# A helical minibinder against a DUF1857-domain protein

An arginine projects from a loop at the edge of the binding site on the target, a DUF1857-domain-containing protein from Diaporthales. Nearby lie a hydrophobic patch and the face of a long helix.

Target sequence: MPPANYVAYTAPINPPSAEPKLSQSQIWALLGRKIRRAEDFVGGAILNTEVISEAKDARGRPVTTRVVTFARDNRRVEEVVTTFYPVKVEFQQPNGSHIANIVSRGPEDELYLTYTFEWVHPGLDDGALAETRVAEESMAQHSVDSTIAAMRAMVADGKWEEAA

Starting 86-residue minibinder: MTREELIKLAKKLLEAVEKIIEALEKGELTDNLKEVLDAHVEAFDFGGMSETIEKPKYSPISSAYDLEEAKEGKEVLEEYIKELES

This is the structural model for those sequences.
């Protein structure tokens, strides 16, 4: 098996000070926007999202193929995105790397957002894997926190209708 | 992310840049070191996007695989860290 790092991060969607509170239906609608317009959720790090196709797989699950352009070197990444309404979005990259966005509930029915990552690194030795993992753990935290902050801002400004 | 978290990210990136400079001075830059650097550049770029503190649209070390460019990027990053800490 090729070398890979596996990281995950979870944050509460509606911590006690959160205003406005976000509903699961609002979060799901905004995850749909994130699939089509990732740049709306990560500031200047992503320049553009280009939707190549929208289809359904053999089980009727929506599948979106997209290309994301990153600000660093205008790097383009193709992703095949499958949705599992109303809880999960999975992003498959050509190199074998995989990301999931998961909406779940805790014991008091409180909402959480979890991202999981499989980052494939062919040819990396154990030391380099460990060093890249440090960066990847930080990025996981920022990705979740940035998504939640963007969603709250969009709902607060009434712009989530525009995002959908 | 907090100012303190951004300082931590910038310092981790600085560590990766210093390893690149050391490798270049010894005449041996490996793909492993490049990939570690790239991961830290990406983490730093994403980390700054959630803050009101403005940072460059591109990493100051986007061309850090050359010794002179890596040294220039290190200086820019050190000045950035000083600004965050002031």
């Amino acid at each position: 098996m090729p070398p890979a790092n596996y990281v995950a991060y979870t944050a509460p969607i509606n911590p006690p000070s959160a205003e406005p509170k976000l509903s699961q239906s609002q979060i799901w609608a905004l995850l749909g926007r994130k699939i089509r317009r990732a740049e709306d959720f990560v500031g200047g790090a992503i320049l553009n999202t280009e939707v190549i196709s929208e289809a359904k797989d053999a089980r009727g699950r929506p599948v979106t193929t997209r290309v994301v352009t990153f600000a660093r070197d205008n790097r383009r990444v193709e992703e095949v995105v499958t949705t599992f309404y109303p809880v999960k979005v999975e992003f498959q990259q050509p190199n074998g790397s995989h990301i999931a966005n998961i909406v779940s509930r805790g014991p008091e029915d409180e909402l959480y957002l979890t991202y999981t990552f499989e980052w494939v690194h062919p040819g990396l030795d154990d030391g380099a894997l460990a060093e890249t993992r440090v960066a990847e753990e930080s990025m996981a935290q920022h990705s979740v926190d940035s998504t939640i902050a963007a969603m709250r801002a969009m709902v607060a400004d009434g712009k989530w209708e525009e995002a959908a | 992310m907090t100012r303190e978290e951004l300082i931590k990210l910038a310092k981790k990136l600085l560590e990766a840049v210093e390893k690149i400079i050391e490798a270049l001075e010894k005449g041996e830059l490996t793909d492993n070191l490049k990939e570690v650097l790239d991961a830290h550049v990406e983490a730093f770029d994403f980390g700054g996007m959630s803050e009101t503190i403005e940072k460059p649209k591109y990493s100051p070390i986007s061309s850090a695989y050359d010794l002179e460019e890596a040294k220039e990027g290190k200086e820019v990053l050190e000045e950035y860290i000083k600004e965050l800490e002031s």

Initially, the binder's second helix ran along the target helix, with binder D38 and V41 against that arginine, R72. Each candidate was built on the running best and compared with it. Structures and outcomes alike came from a model's predictions of the interface and were not measured.

## The binder helices and their flanking loops

The first candidate, E5→H + A43→S + S50→R + Y65→F, was predicted to impair binding severely. Binder E5 had hydrogen-bonded to target Q141 and binder A43 had rested on target A135, while both loop positions were peripheral. The model could not place this candidate reliably, leaving the cause unresolved.

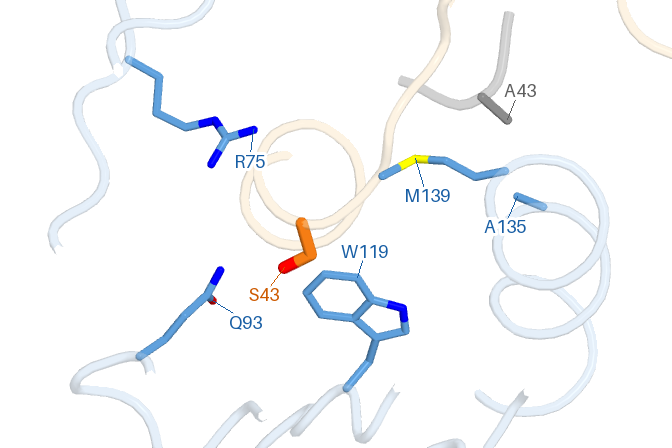
A43→S is overlaid on the earlier pose, with the old side chain gray, the new one orange and target residues, including A135 and M139, blue. Only one of the repeated predictions is pictured each time, with dashes for its possible hydrogen bonds; the text follows the consensus of the predictions, so the two can differ.

L9→Q + Y65→R left predicted binding essentially unchanged. The glutamine formed a hydrogen bond to target S138, which leucine had only grazed, and the arginine found no lasting partner. Binder M49 meanwhile left target G44 and A45, possibly offsetting the new bond.

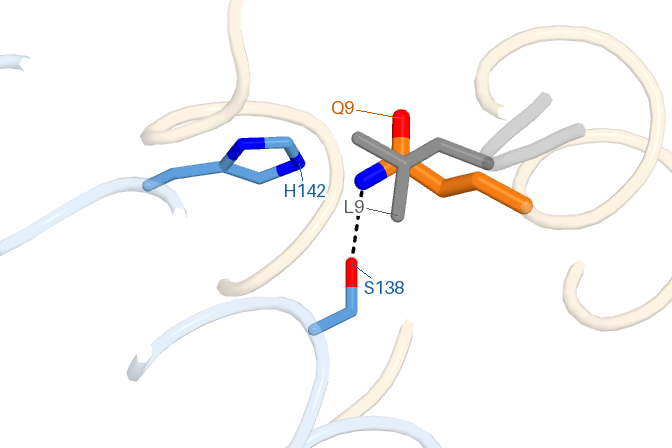
L9→Q is shown beside target S138 and H142.

N32→E + V36→N + H40→R + E42→Y was predicted to impair binding greatly. The original residues had lined the target from L124 to M139, with binder E42 also forming a salt bridge to target R75. No dependable pose emerged, although putting polar asparagine in place of a packed valine was one plausible cost.

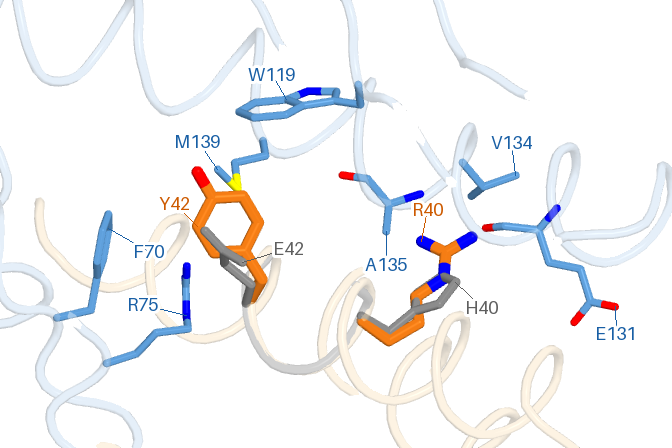
E42→Y and H40→R are overlaid on the earlier pose near target R75, E131 and M139.

A large predicted impairment also followed K12→R + E35→K + V36→L + D38→P. The replacements removed the acid paired with target R72 and reversed a charge beside target H121. Proline may also have distorted the second helix, but the modelled complex was too uncertain to tell.

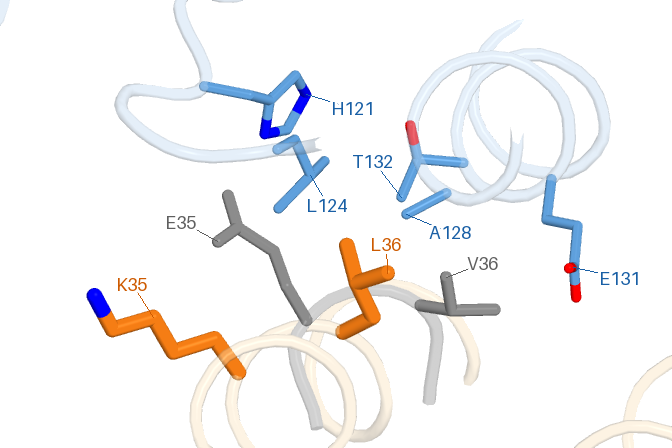
V36→L and E35→K are superimposed on the earlier pose beside target H121, L124 and A128.

## The polar edges of the site

With D38→S + E42→N, predicted binding stayed about the same. The salt bridges to target R72 and R75 disappeared, while binder N32 gained a hydrogen bond to target D125 and binder F46 reached target I46. Those bridges therefore seemed dispensable, perhaps because exposed charges are already well accommodated by water.

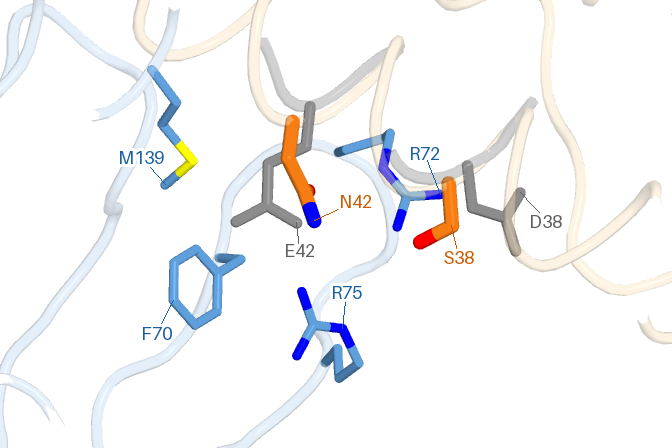
E42→N and D38→S appear with target R72, R75 and M139.

I20→V + E35→H was predicted to improve binding, and became the running best. Histidine kept the glutamate's hydrogen bond to target H121 and its packing against target H121 and L124, and also reached target T132. Binder N32 engaged target D125 more closely. A ring may suit this partly nonpolar corner better than a carboxylate, although binder V20, which made no sustained contact, could have contributed indirectly.

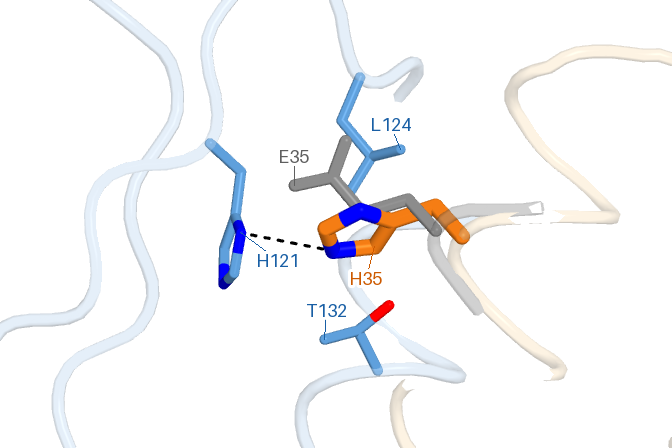
E35→H is shown among target H121, L124 and T132.

The charge changes E51→K + S62→K made little difference to predicted binding. Neither binder loop position held on to the target before or afterwards, which probably explained the indifference.

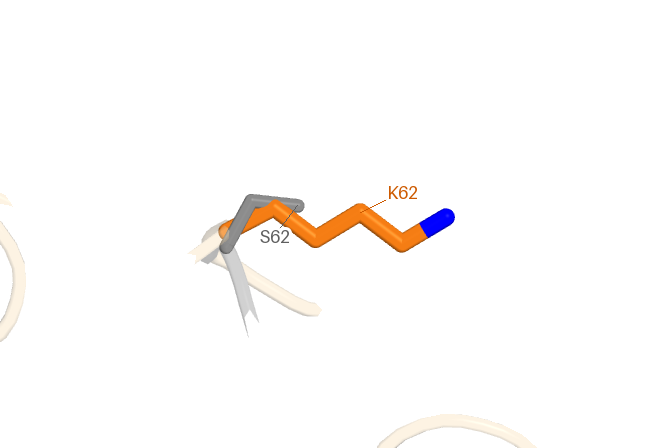
S62→K is shown with no target residue near enough to draw.

## The target helix and hydrophobic patch

H40→F + S62→K was likewise predicted to be neutral. Phenylalanine preserved the packing on target V134 and A135 but gave up histidine's hydrogen bond to the backbone of target E131, suggesting that this bond was not essential. The lysine merely brushed target R72.

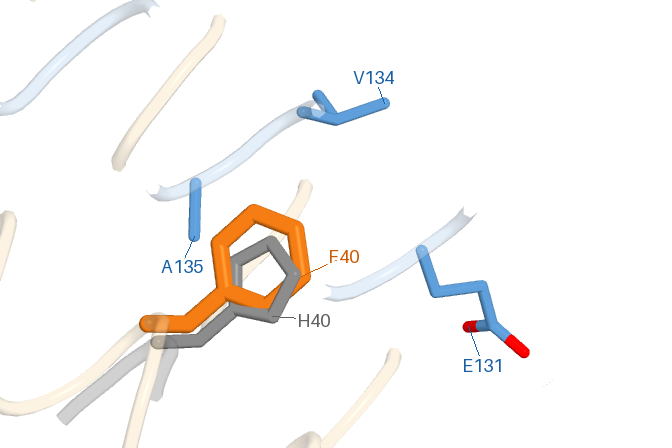
H40→F appears beside target E131, V134 and A135.

N32→D + E42→V + D45→Q + F46→Y was predicted to impair binding sharply. The new aspartate brought a like charge close to target D125, and the valine could not pair with target R75. The tyrosine stayed on the hydrophobic patch, and the glutamine remained marginal. Charge repulsion and the burial of a hydroxyl were both plausible, but inseparable, penalties.

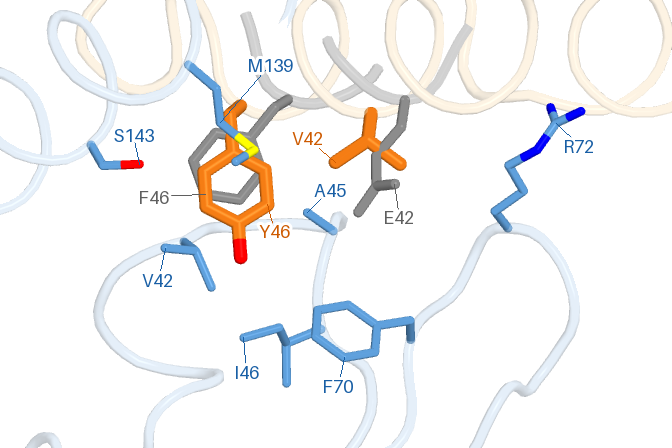
F46→Y and E42→V are shown with target V42, F70, R72 and M139.

For V36→I + E42→D + M49→Y + S59→D, the prediction was a substantial impairment. Isoleucine retained valine's partners, binder D42 paired with target R72 and R75, and binder D59 stayed clear of the interface. Tyrosine kept target G44 but lost target A45, while binder N32 and H35 lost some packing around target H121 to D125. These modest shifts did not readily explain so large an effect.

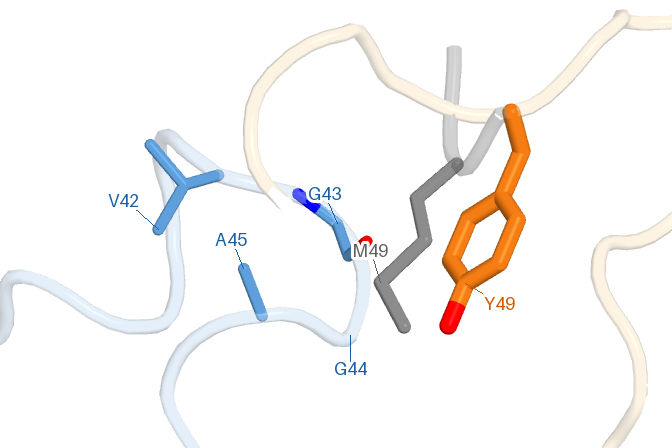
M49→Y is shown beside the target loop from V42 to A45.

E5→G + V41→I + A43→L + F46→Y was also expected to impair binding heavily, and gave no trustworthy pose. Glycine removed the side chain that had bonded to target Q141. Leucine may have been too large for the space alanine had occupied against target A135 and M139.

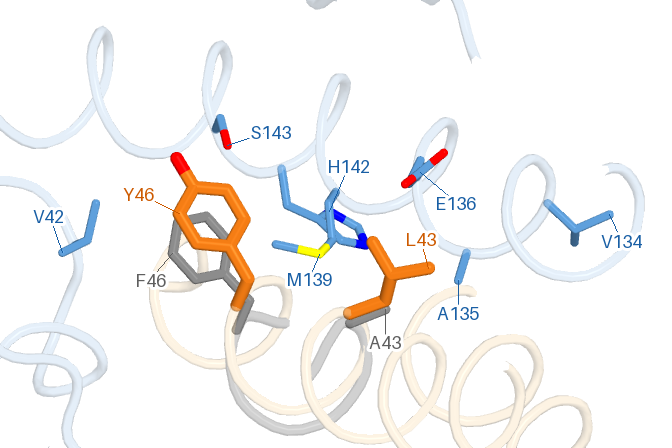
F46→Y and A43→L are laid onto the earlier pose near target V42, A135 and M139.

Predicted binding was again greatly impaired by E42→D + A43→Q. Glutamine hydrogen-bonded to target S138 but lost alanine's packing on target M139, and the shorter acid scarcely reached target R75. The binder's first helix also lost contacts with target Q141 and V134. Since losing the bridge to target R75 had been tolerated earlier, the glutamine was the likelier cause.

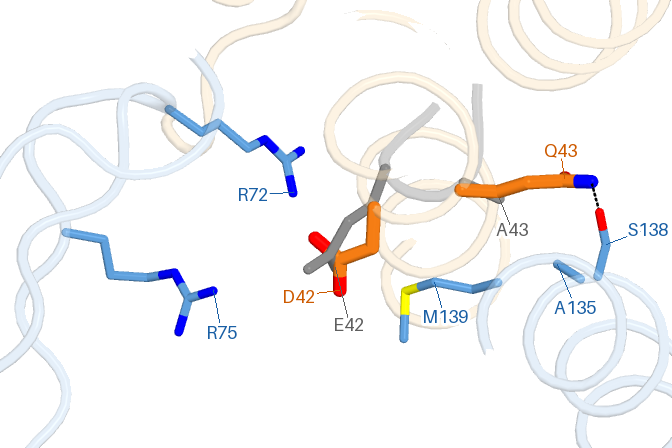
A43→Q and E42→D appear with target R75, A135, S138 and M139.

## The loop leading into the target helix

N32→Q + H35→E + A43→H + M49→Y was predicted to impair binding severely. It lengthened the amide bonded to target D125, restored the glutamate beside target H121 and put a ring where alanine had met target A135. Without a reliable complex, these effects could not be weighed.

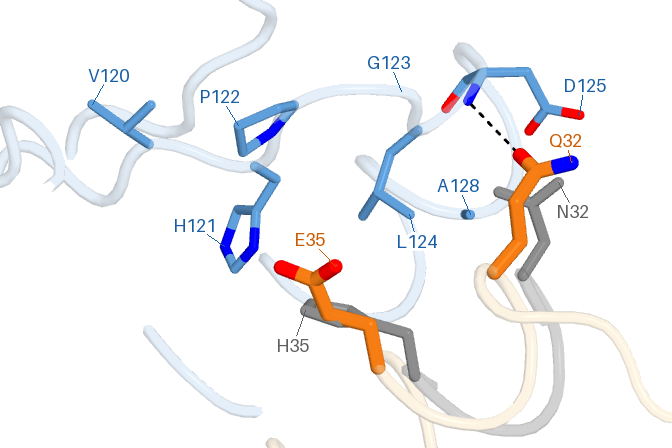
N32→Q and H35→E are shown near target H121, L124 and D125.

K12→I + N32→Y + H35→T + V36→L brought another large predicted impairment, with no convincing placement of the binder. Binder N32 had hydrogen-bonded to target D125, and binder V36 had fitted against target A128 and E131. Both sites may depend on a close match of shape and polarity.

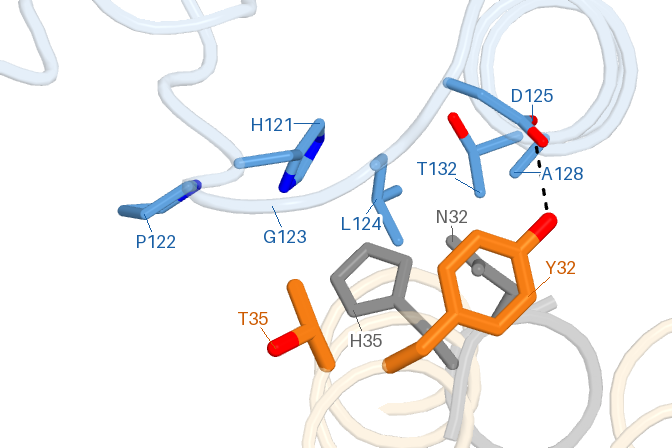
N32→Y and H35→T appear beside target H121, D125 and A128.

## The centre of the second binder helix

The model predicted that E5→D + H40→F + E42→L + A43→P would strongly impair binding. Aspartate kept the bond to target Q141 and phenylalanine still covered target V134 and A135, but leucine only skimmed target M139. Proline lost alanine's contact with target A135, and binder M49 left target G44 and A45. Because proline lacks a backbone hydrogen-bond donor, helix strain was a reasonable suspicion.

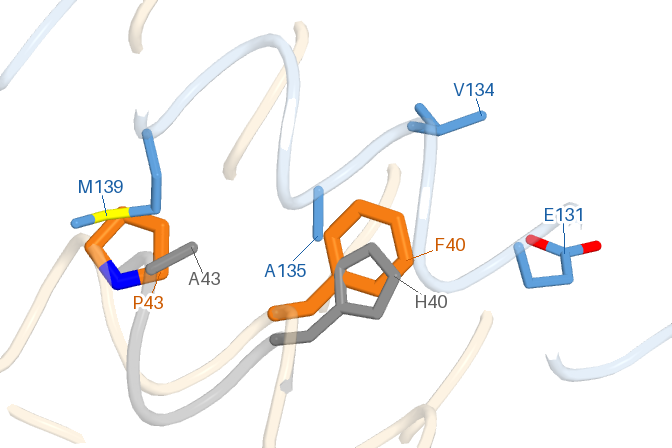
H40→F and A43→P are shown against target V134, A135 and M139.

H40→F + E42→M + S50→G + S62→K was predicted to improve binding, and was carried forward. Methionine packed against target F70 and R72, replacing the glutamate's contacts with target R75 and M139, while binder D38 paired with both arginines. Phenylalanine lay on target V134 and A135, and the loop replacements made little or no contact. As H40→F + S62→K had been neutral, the gain apparently required E42→M, S50→G or both. Flexible, unbranched methionine may have reached a nonpolar surface that valine and leucine had missed.

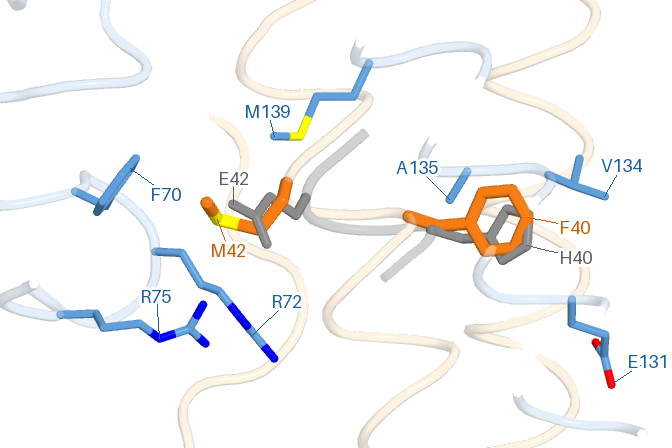
H40→F and E42→M appear with target F70, R72, V134 and A135.

## The interface as a whole

The best design overall carried I20→V + E35→H + H40→F + E42→M + S50→G + S62→K. Its interface was modelled with confidence, and it was predicted to bind far better than the starting design.

Final sequence: MTREELIKLAKKLLEAVEKVIEALEKGELTDNLKHVLDAFVMAFDFGGMGETIEKPKYSPIKSAYDLEEAKEGKEVLEEYIKELES

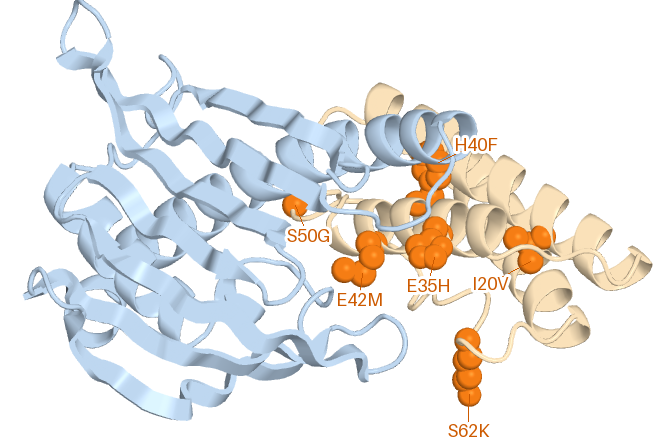
The final complex is shown with the target pale blue, the binder pale orange and side chains that differ from the start as orange spheres.

The predictions favored a binder helix with compact nonpolar residues, V36, A39 and A43, against target A128, T132 and A135. Larger hydrophobic side chains belonged beside them, with binder M42 on target F70 and binder F46 in the patch around target V42, I46 and M139. Binder position 40 accepted histidine or phenylalanine. At the edges, the favored arrangement placed the neutral amide of binder N32 by target D125, the ring of binder H35 on target L124, and the apparently optional acid of binder D38 near target R72 and R75.

The predictions disfavored every candidate that replaced binder N32, V36 or A43, changed binder F46 to tyrosine, or put proline in the second helix, although none of these replacements was tested alone. Overall, they favored preserving close packing over adding a hydrogen bond or salt bridge at its expense.